Nanobody design against an Aeromonadaceae phage tail protein

Target, a phage tail protein from Aeromonadaceae (possibly a single domain of it): MNVTLNSVLLPDDLVWRDEFEWAPVEQVVTPTLSGALLVEETAKPEGRPLTLSGHCSRAKVQELKVLEAQVARLMTLTLLDGVARTVMWRRPGVVAMPLIEMADPEGGDPYALTLNLTEVTP

Starting nanobody, 124 residues: QVQLVESGGGLVQAGGSLKVSCAASGRTSGIYFTAWFRQAPGKEREFVSGILTTGRTYYADSVKGRFTISRDNTKNTVSLQMDSLKPEDTAVYYCAAVVDLGYFGHRRSNQIYWGQGTQVTVSS

Folding the sequences together gives this model.
Amino acid sequence: MNVTLNSVLLPDDLVWRDEFEWAPVEQVVTPTLSGALLVEETAKPEGRPLTLSGHCSRAKVQELKVLEAQVARLMTLTLLDGVARTVMWRRPGVVAMPLIEMADPEGGDPYALTLNLTEVTP
Amino acid sequence: QVQLVESGGGLVQAGGSLKVSCAASGRTSGIYFTAWFRQAPGKEREFVSGILTTGRTYYADSVKGRFTISRDNTKNTVSLQMDSLKPEDTAVYYCAAVVDLGYFGHRRSNQIYWGQGTQVTVSS
């Protein structure tokens, strides 16, 4: 099973840091003067965050940066659960830093990677 | 405080094989990435290979398919098996360990420790 963003192969050990920090229903509760509660709920049709963290090569960062540069791009994210999700970047979408700073880095050099995405309705 | 000691360097004929090892001692529990670098005379130090504590490995393009990095957690040792050696692989090979110092505010902090290096010479 491959982890992909469009045609770009991702590391299969990325951690979805905010997987359980989102609910599909928004609730607002307002106390009233009578002491009763006004409870208002609405469905959230989109906006689930996916903050994916891990490590990759410099070459992979460069590949992802090309994808990030596209304006208003809808993308397909497939994780190890096999579920295809329609996503967009939460900008800055590709955050990367080298594990060891070198003056002349090459494509195989290791980077820490964070991908900032949000799930959207196609 | 992490000390790194490289071993296994030497002279080898082109096409041959050599294994270098890096033993870590001291406060090693914070090491999350161990890497090999090399520096040839008149050149800048360059990344060769590295390994995360998770087991994921990284290789410079010039060594992919010829070098294999591995880790023995019980001995706190990282080794680099170098096969199909070429004269251009001649260099001093340095071990480096990256230790996670945690966060200051929202910024991650690392400390890098270096070994003294071991000479690898590949004759034609």

The site combined target strands, including H55, C56 and S57, with loops carrying acidic D12 and D13, hydrophobic L99, I100 and M102, and the stretch from E106 to P110. The starting binder met the acidic pair with R56, the strand with L52 and Y58, and the hydrophobic loop with Y32, F33, F37, V98 and I112. Numbering is sequential along each chain and follows no antibody scheme.

All structures and binding effects here were computed, and only experiments could confirm them. Each round made replacements in the best design so far, called the baseline.

Round 1 combined G30S and Y58F. Binder G30, in CDR1, had no steady target contact, while Y58, in CDR2, hydrogen-bonded to the backbone of target C56 and lay against C56, S57 and P110. The variant had higher predicted affinity than the start and became the baseline. S30 made no steady contact either. F58 gave up the hydrogen bond, kept the packing and added target H55. The ring may have mattered more than its hydroxyl, although neither replacement was tested alone.

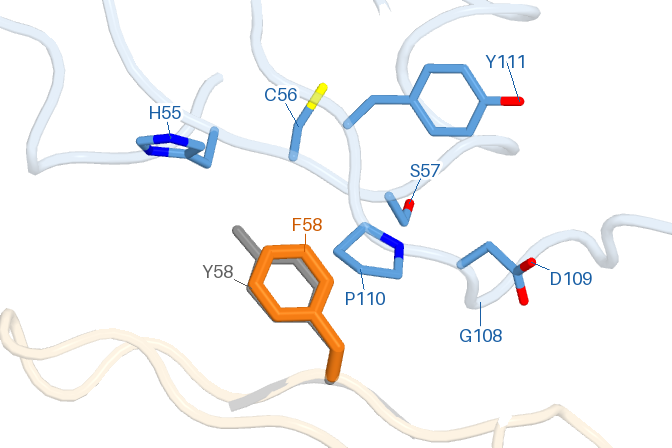
Y58F beside target H55, C56, S57 and P110, with the old side chain gray, the new one orange and target residues blue. These views use one predicted model apiece and draw its polar contacts as dashes; a bond that most other predictions lack is treated as absent in the text.

Round 2 tried L52E in CDR2, where the leucine rested on target H55. Predicted affinity appeared far lower than the baseline's, and the replacement was dropped. The variant could not be placed reliably on the target. Glutamate probably spoiled a nonpolar contact while bringing negative charge toward target D13.

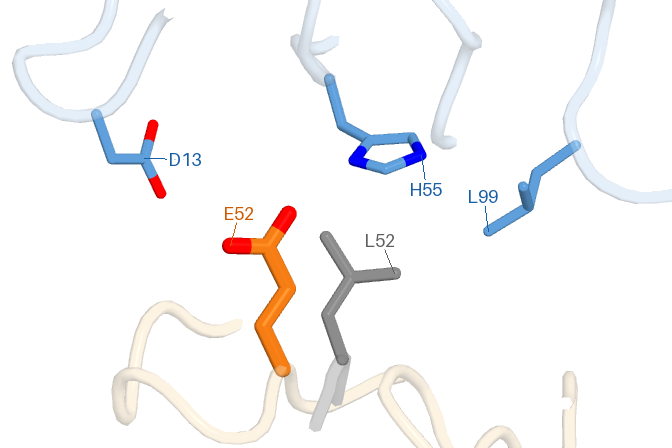
L52E with target D13, H55 and L99.

Round 3 made F33I, R56Y and F58W. Binder F33, in CDR1, touched target L99, I100 and P110. R56 lay against target P11 and formed salt bridges with D12 and D13, and F58 covered H55 to S57 and P110. With these introduced, binding was predicted to weaken greatly, so the baseline stayed. No dependable complex emerged. The lost ring at 33, the lost charge at 56 or the added bulk at 58 could each have contributed.

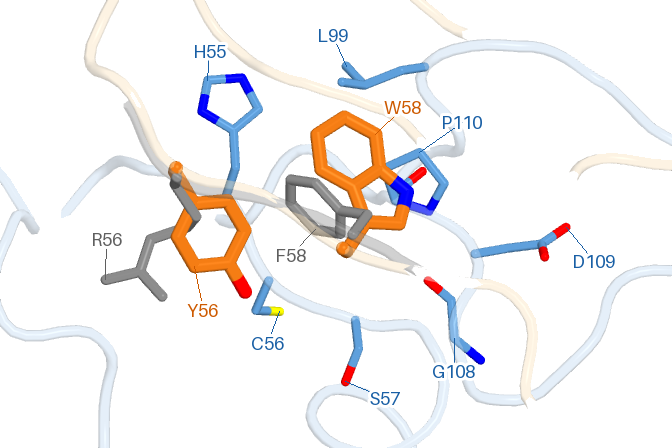
F58W and R56Y, laid onto the earlier design's pose, with target H55, C56, L99 and P110.

Round 4 tested F33Q alone, changing the ring that sat against target L99, I100 and P110. When glutamine went in, modelled affinity fell sharply, and the variant was set aside. Its position on the target was uncertain. A flexible polar amide was probably a poor substitute for a broad aromatic face on this hydrophobic patch.

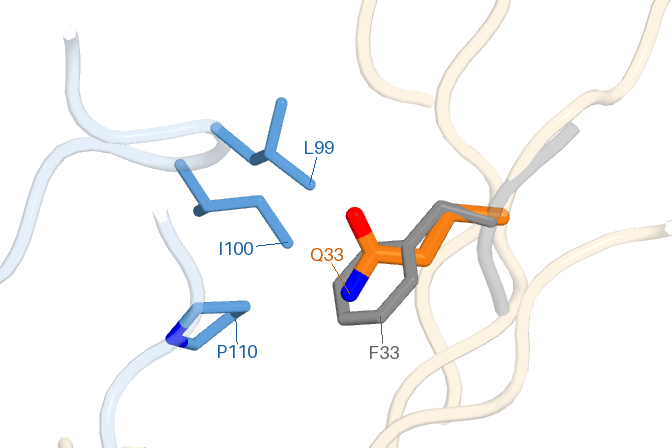
F33Q with target L99, I100 and P110.

Round 5 made V98E in CDR3, where the valine contacted target I100. For this binder, computed association was less favorable than for the baseline, which was retained. E98 left I100 and only grazed target L99. Binder R56 lost its salt bridge to target D12 but gained a hydrogen bond to the H55 backbone. Binder T54 hydrogen-bonded to target D13, and binder D61 met target E106. These gains apparently did not offset the lost contacts and a charge beside the hydrophobic loop.

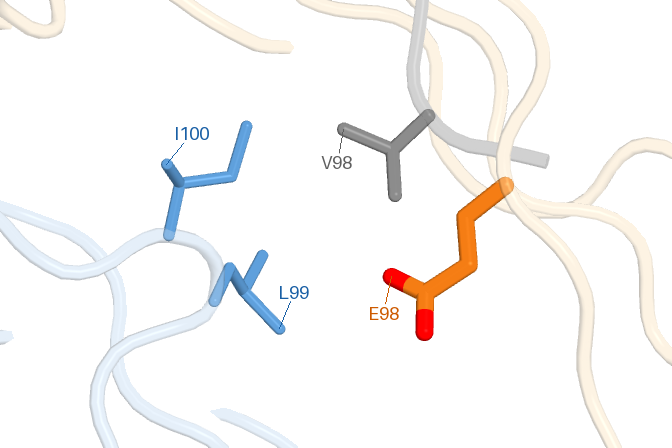
V98E with target L99 and I100.

Round 6 combined F33G, R56P and Y59K. Binder F33 lay on the target's hydrophobic loop, R56 paired with target D12 and D13, and Y59, in CDR2, only brushed target G108. The variant's predicted affinity was far below the baseline's, and it was discarded. No convincing binding arrangement was found. Removing both the ring and the salt bridges was a plausible cause, and proline may also have strained CDR2.

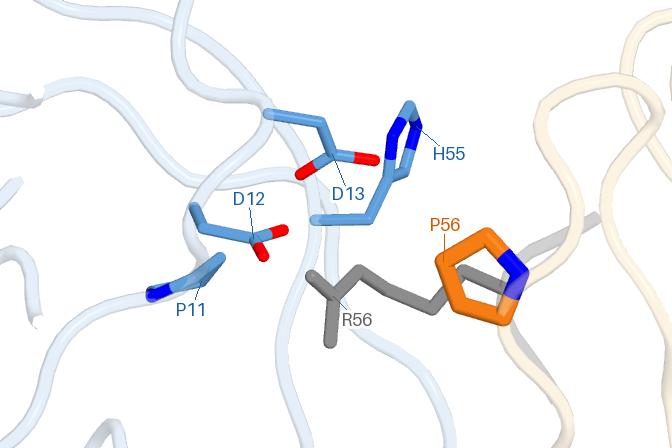
R56P with target P11, D12, D13 and H55.

Round 7 made L52Y, R56H and F58P, all in CDR2. Binder L52 and F58 both touched target H55, with F58 extending to P110, and R56 engaged the acidic pair. Affinity seemed, by prediction, much lower, and the baseline stood. The modelled placement was unreliable. Histidine is mostly uncharged at neutral pH and proline lacks an aromatic face, so both could have cost contacts, as could crowding by tyrosine.

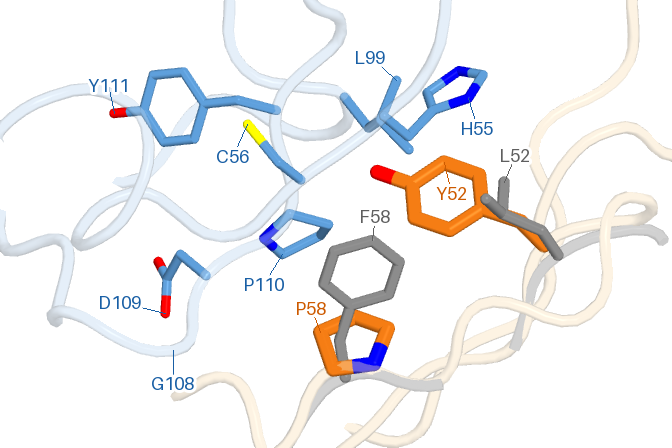
F58P and L52Y, laid onto the earlier design's pose, with target H55, C56, L99 and P110.

Round 8 tested R56K alone. The arginine had rested on target P11 and formed salt bridges with D12 and D13. With lysine introduced, binding was predicted to improve, and this became the baseline. K56 packed against target D13, formed a salt bridge with it and hydrogen-bonded to the H55 backbone, while binder F58 lost touch with target S57. Lysine kept the positive charge, and its smaller tip may have fitted better between the acidic loop and the strand.

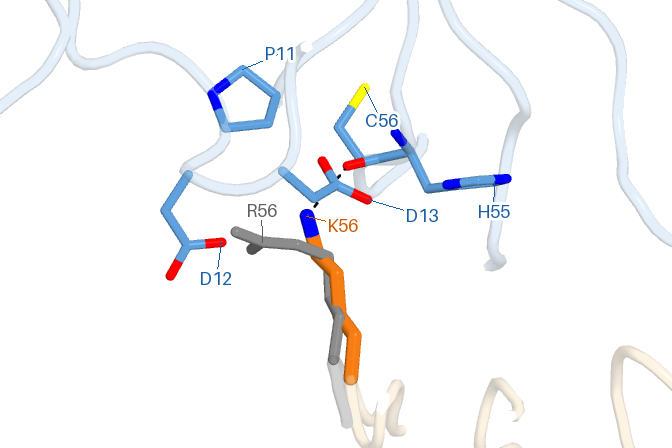
R56K with target P11, D12, D13 and H55.

Round 9 paired L52F with K56L. Binder L52 leaned on target H55, and K56 linked target D13 to the H55 backbone. When both went in, predicted affinity fell, and neither was kept. F52 reached target L99 as well as H55, and binder F58 regained target S57, but L56 only skimmed D13 and H55. The extra packing probably could not make up for the lost salt bridge and hydrogen bond.

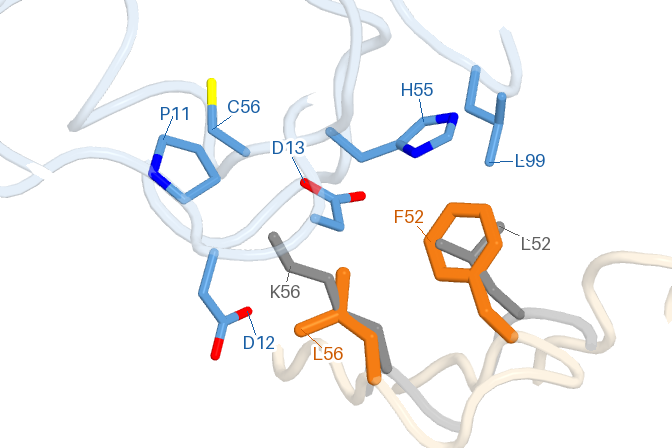
K56L and L52F with target D12, D13, H55 and L99.

Round 10 made Y32L in CDR1, where the tyrosine had only a glancing contact with target L99. Association was computed to be less favorable than the baseline's, so the tyrosine stayed. L32 had no steady target contact. So small a change in contacts did not really explain the result.

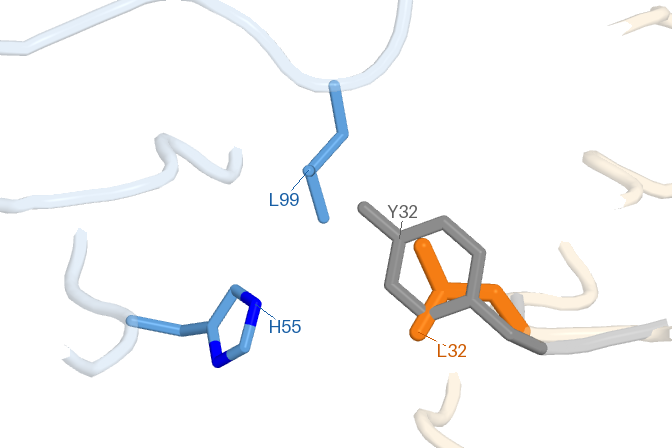
Y32L with target H55 and L99.

Round 11 combined A35H and L52T. Binder A35, in CDR1, was just within reach of target I100, and L52 contacted target H55. This variant had much lower predicted affinity than the baseline and was rejected. It settled into no trustworthy pose. Histidine may have crowded the space beside I100, or the shorter, more polar threonine may have covered H55 poorly.

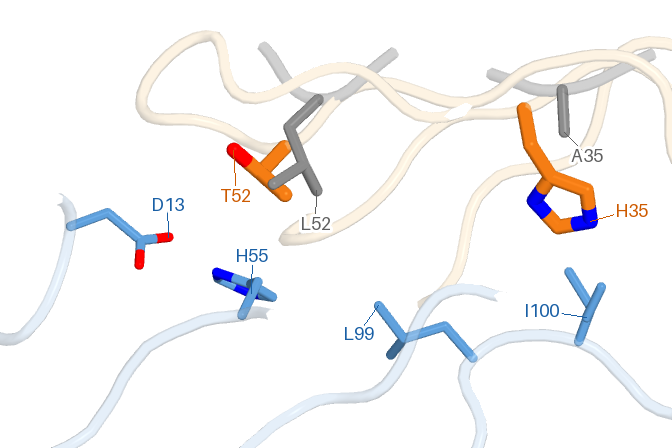
L52T and A35H with target D13, H55, L99 and I100.

Round 12 made G102P and I112V in CDR3. Binder G102 had no steady target contact, and I112 lay against target I100. The variant's affinity appeared higher in the prediction, and it became the baseline. V112 kept the I100 contact and P102 still had no steady partner, while binder Y32 now packed on and hydrogen-bonded to target H55. Proline may have stiffened CDR3, or valine may have eased the fit, but their effects were not separated.

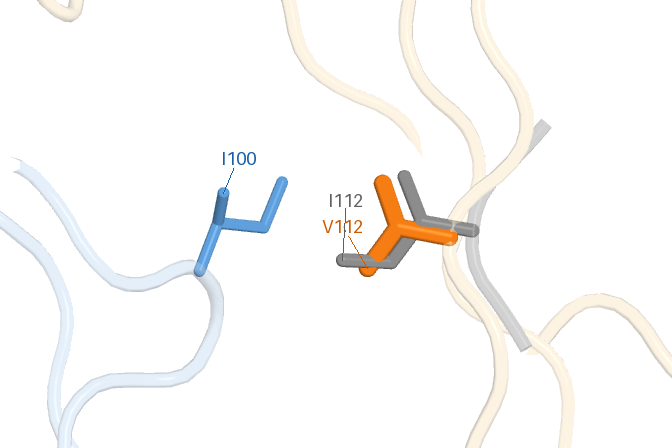
I112V with target I100.

Round 13 paired F58Y with Y59F. Binder F58 lay across target H55, C56 and P110, and Y59 was at the edge of target G108. With this pair introduced, binding was expected to weaken greatly, and the baseline was unchanged. Y58 kept the packing and added a hydrogen bond to the target H55 backbone, F59 still brushed G108, and binder K56 lost its packing on target D13. These modest changes did not account for so large a drop, although its direction agreed with round 1 in favoring phenylalanine at 58.

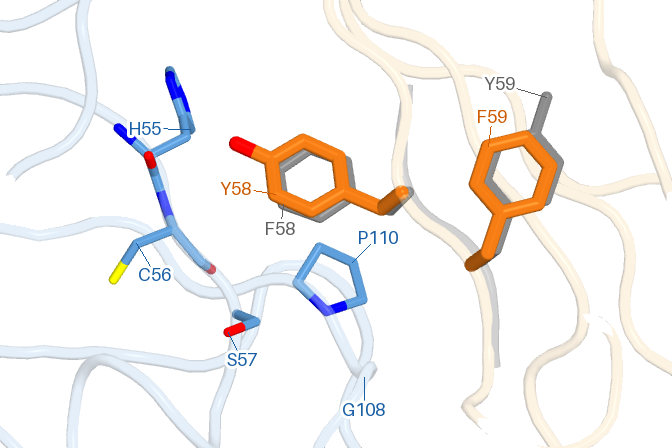
F58Y and Y59F with target H55, C56, G108 and P110.

Round 14 combined Y32S, F33Y and Y59F. Binder Y32 packed on and hydrogen-bonded to target H55, F33 touched target L99, I100 and P110, and Y59 grazed target G108. When all three went in, modelled affinity rose, giving a new baseline. S32 had no steady contact, Y33 kept L99 and I100 but not P110, and F59 still grazed G108. Binder F47, L101 and P102 gained packing on target G108, L99 and M97, respectively. Closer seating of CDR3 may have helped, though no single replacement could be credited. The presence of Y59F here made F58Y the likelier problem in round 13.

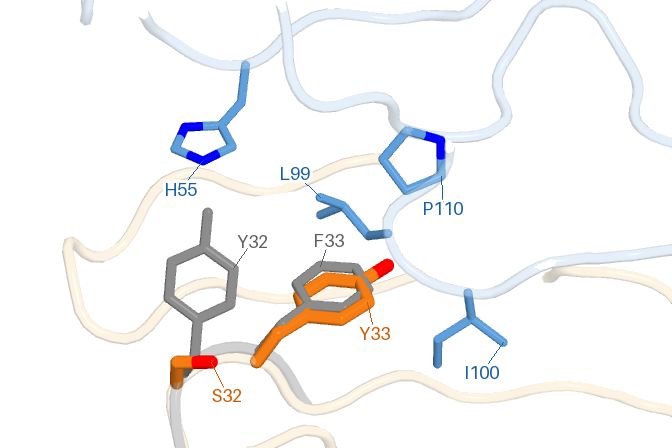
F33Y and Y32S with target H55, L99, I100 and P110.

Round 15 made Y33R and G105E. Binder Y33 rested on target L99 and I100, and G105, in CDR3, lightly touched target V95, M97 and T114. Predicted association was strongly disfavored relative to the baseline, and both replacements were dropped. The complex could not be modelled with confidence. Each put a charge against a largely nonpolar surface, and glutamate may also have been too large for the glycine's space.

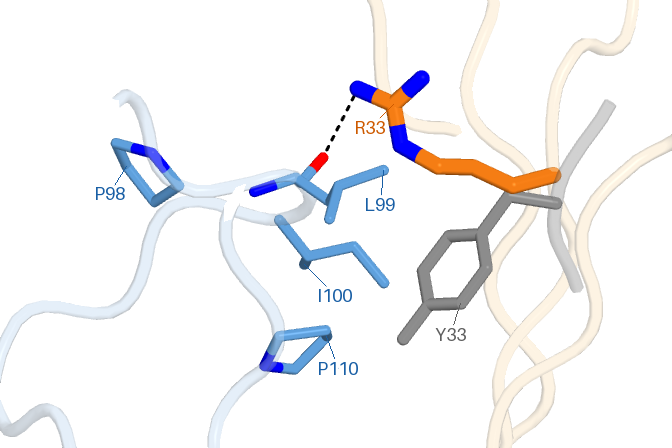
Y33R with target P98, L99, I100 and P110.

Round 16 tested F58G alone, removing the ring that lay over target H55, C56 and P110. The variant's computed affinity was far lower than the baseline's, and F58 was retained. No reliable bound position was obtained. The ring probably served as an anchor spanning the target's strand and the P110 loop.

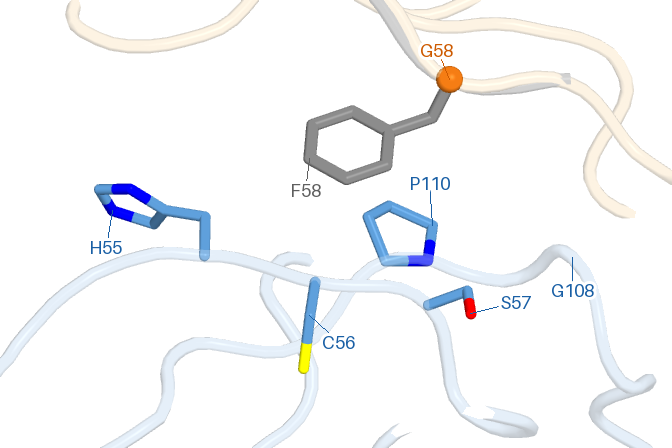
F58G, laid onto the earlier design's pose, with target H55, C56, S57 and P110.

Round 17 paired Y33F with K56T. Binder Y33 contacted target L99 and I100, while K56 by now formed salt bridges with both target D12 and D13 and hydrogen-bonded to the H55 backbone. Predicted affinity appeared much lower, and the baseline held. The binder shifted, with F33 on target L99 and P110 and T56 left without a steady contact. The packing gained in round 14 disappeared, and binder D61 approached the like-charged target E106, although binder R108 and N110 found contacts at target A112 and the L99 backbone. Since earlier baselines had carried F33, losing the lysine was the likelier cause.

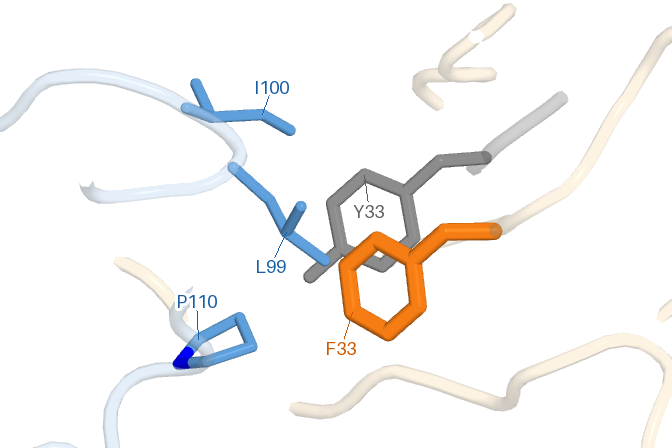
Y33F with target L99, I100 and P110.

The best design came from round 14 and carried G30S, Y32S, F33Y, R56K, Y58F, Y59F, G102P and I112V. It was predicted to bind far better than the start, with a confidently modelled interface.

Final sequence: QVQLVESGGGLVQAGGSLKVSCAASGRTSSISYTAWFRQAPGKEREFVSGILTTGKTFFADSVKGRFTISRDNTKNTVSLQMDSLKPEDTAVYYCAAVVDLPYFGHRRSNQVYWGQGTQVTVSS

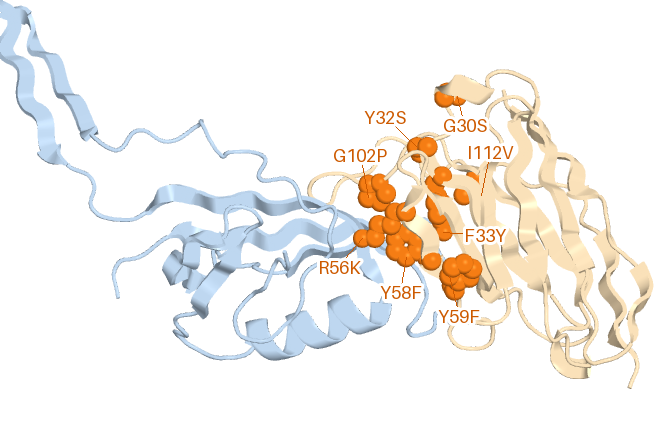
The whole final complex, with the target pale blue, the binder pale orange and side chains that differ from the start as orange spheres.

Overall, the predictions favored an aromatic ring, tyrosine or phenylalanine, at binder position 33 against target L99 and I100, and phenylalanine at 58 across target H55, C56 and P110. They favored a positive charge at 56 facing target D12 and D13, with lysine ahead of arginine. Nonpolar side chains suited the supporting positions, with leucine at 52 on target H55 and valines at 98 and 112 on target I100.

Other final contacts were never varied directly. Binder F37, R45 and F47 lay along target I100, M102 and G108 to P110, Y103 and F104 met target R17, and R107 hydrogen-bonded to the target backbone at P98 and L99. Binder E46 remained close to the like-charged target E106. The predictions argued against acidic residues at binder 52 or 98, losing the ring at 33 or 58, and neutral residues at 56, although the last were only tried alongside other replacements.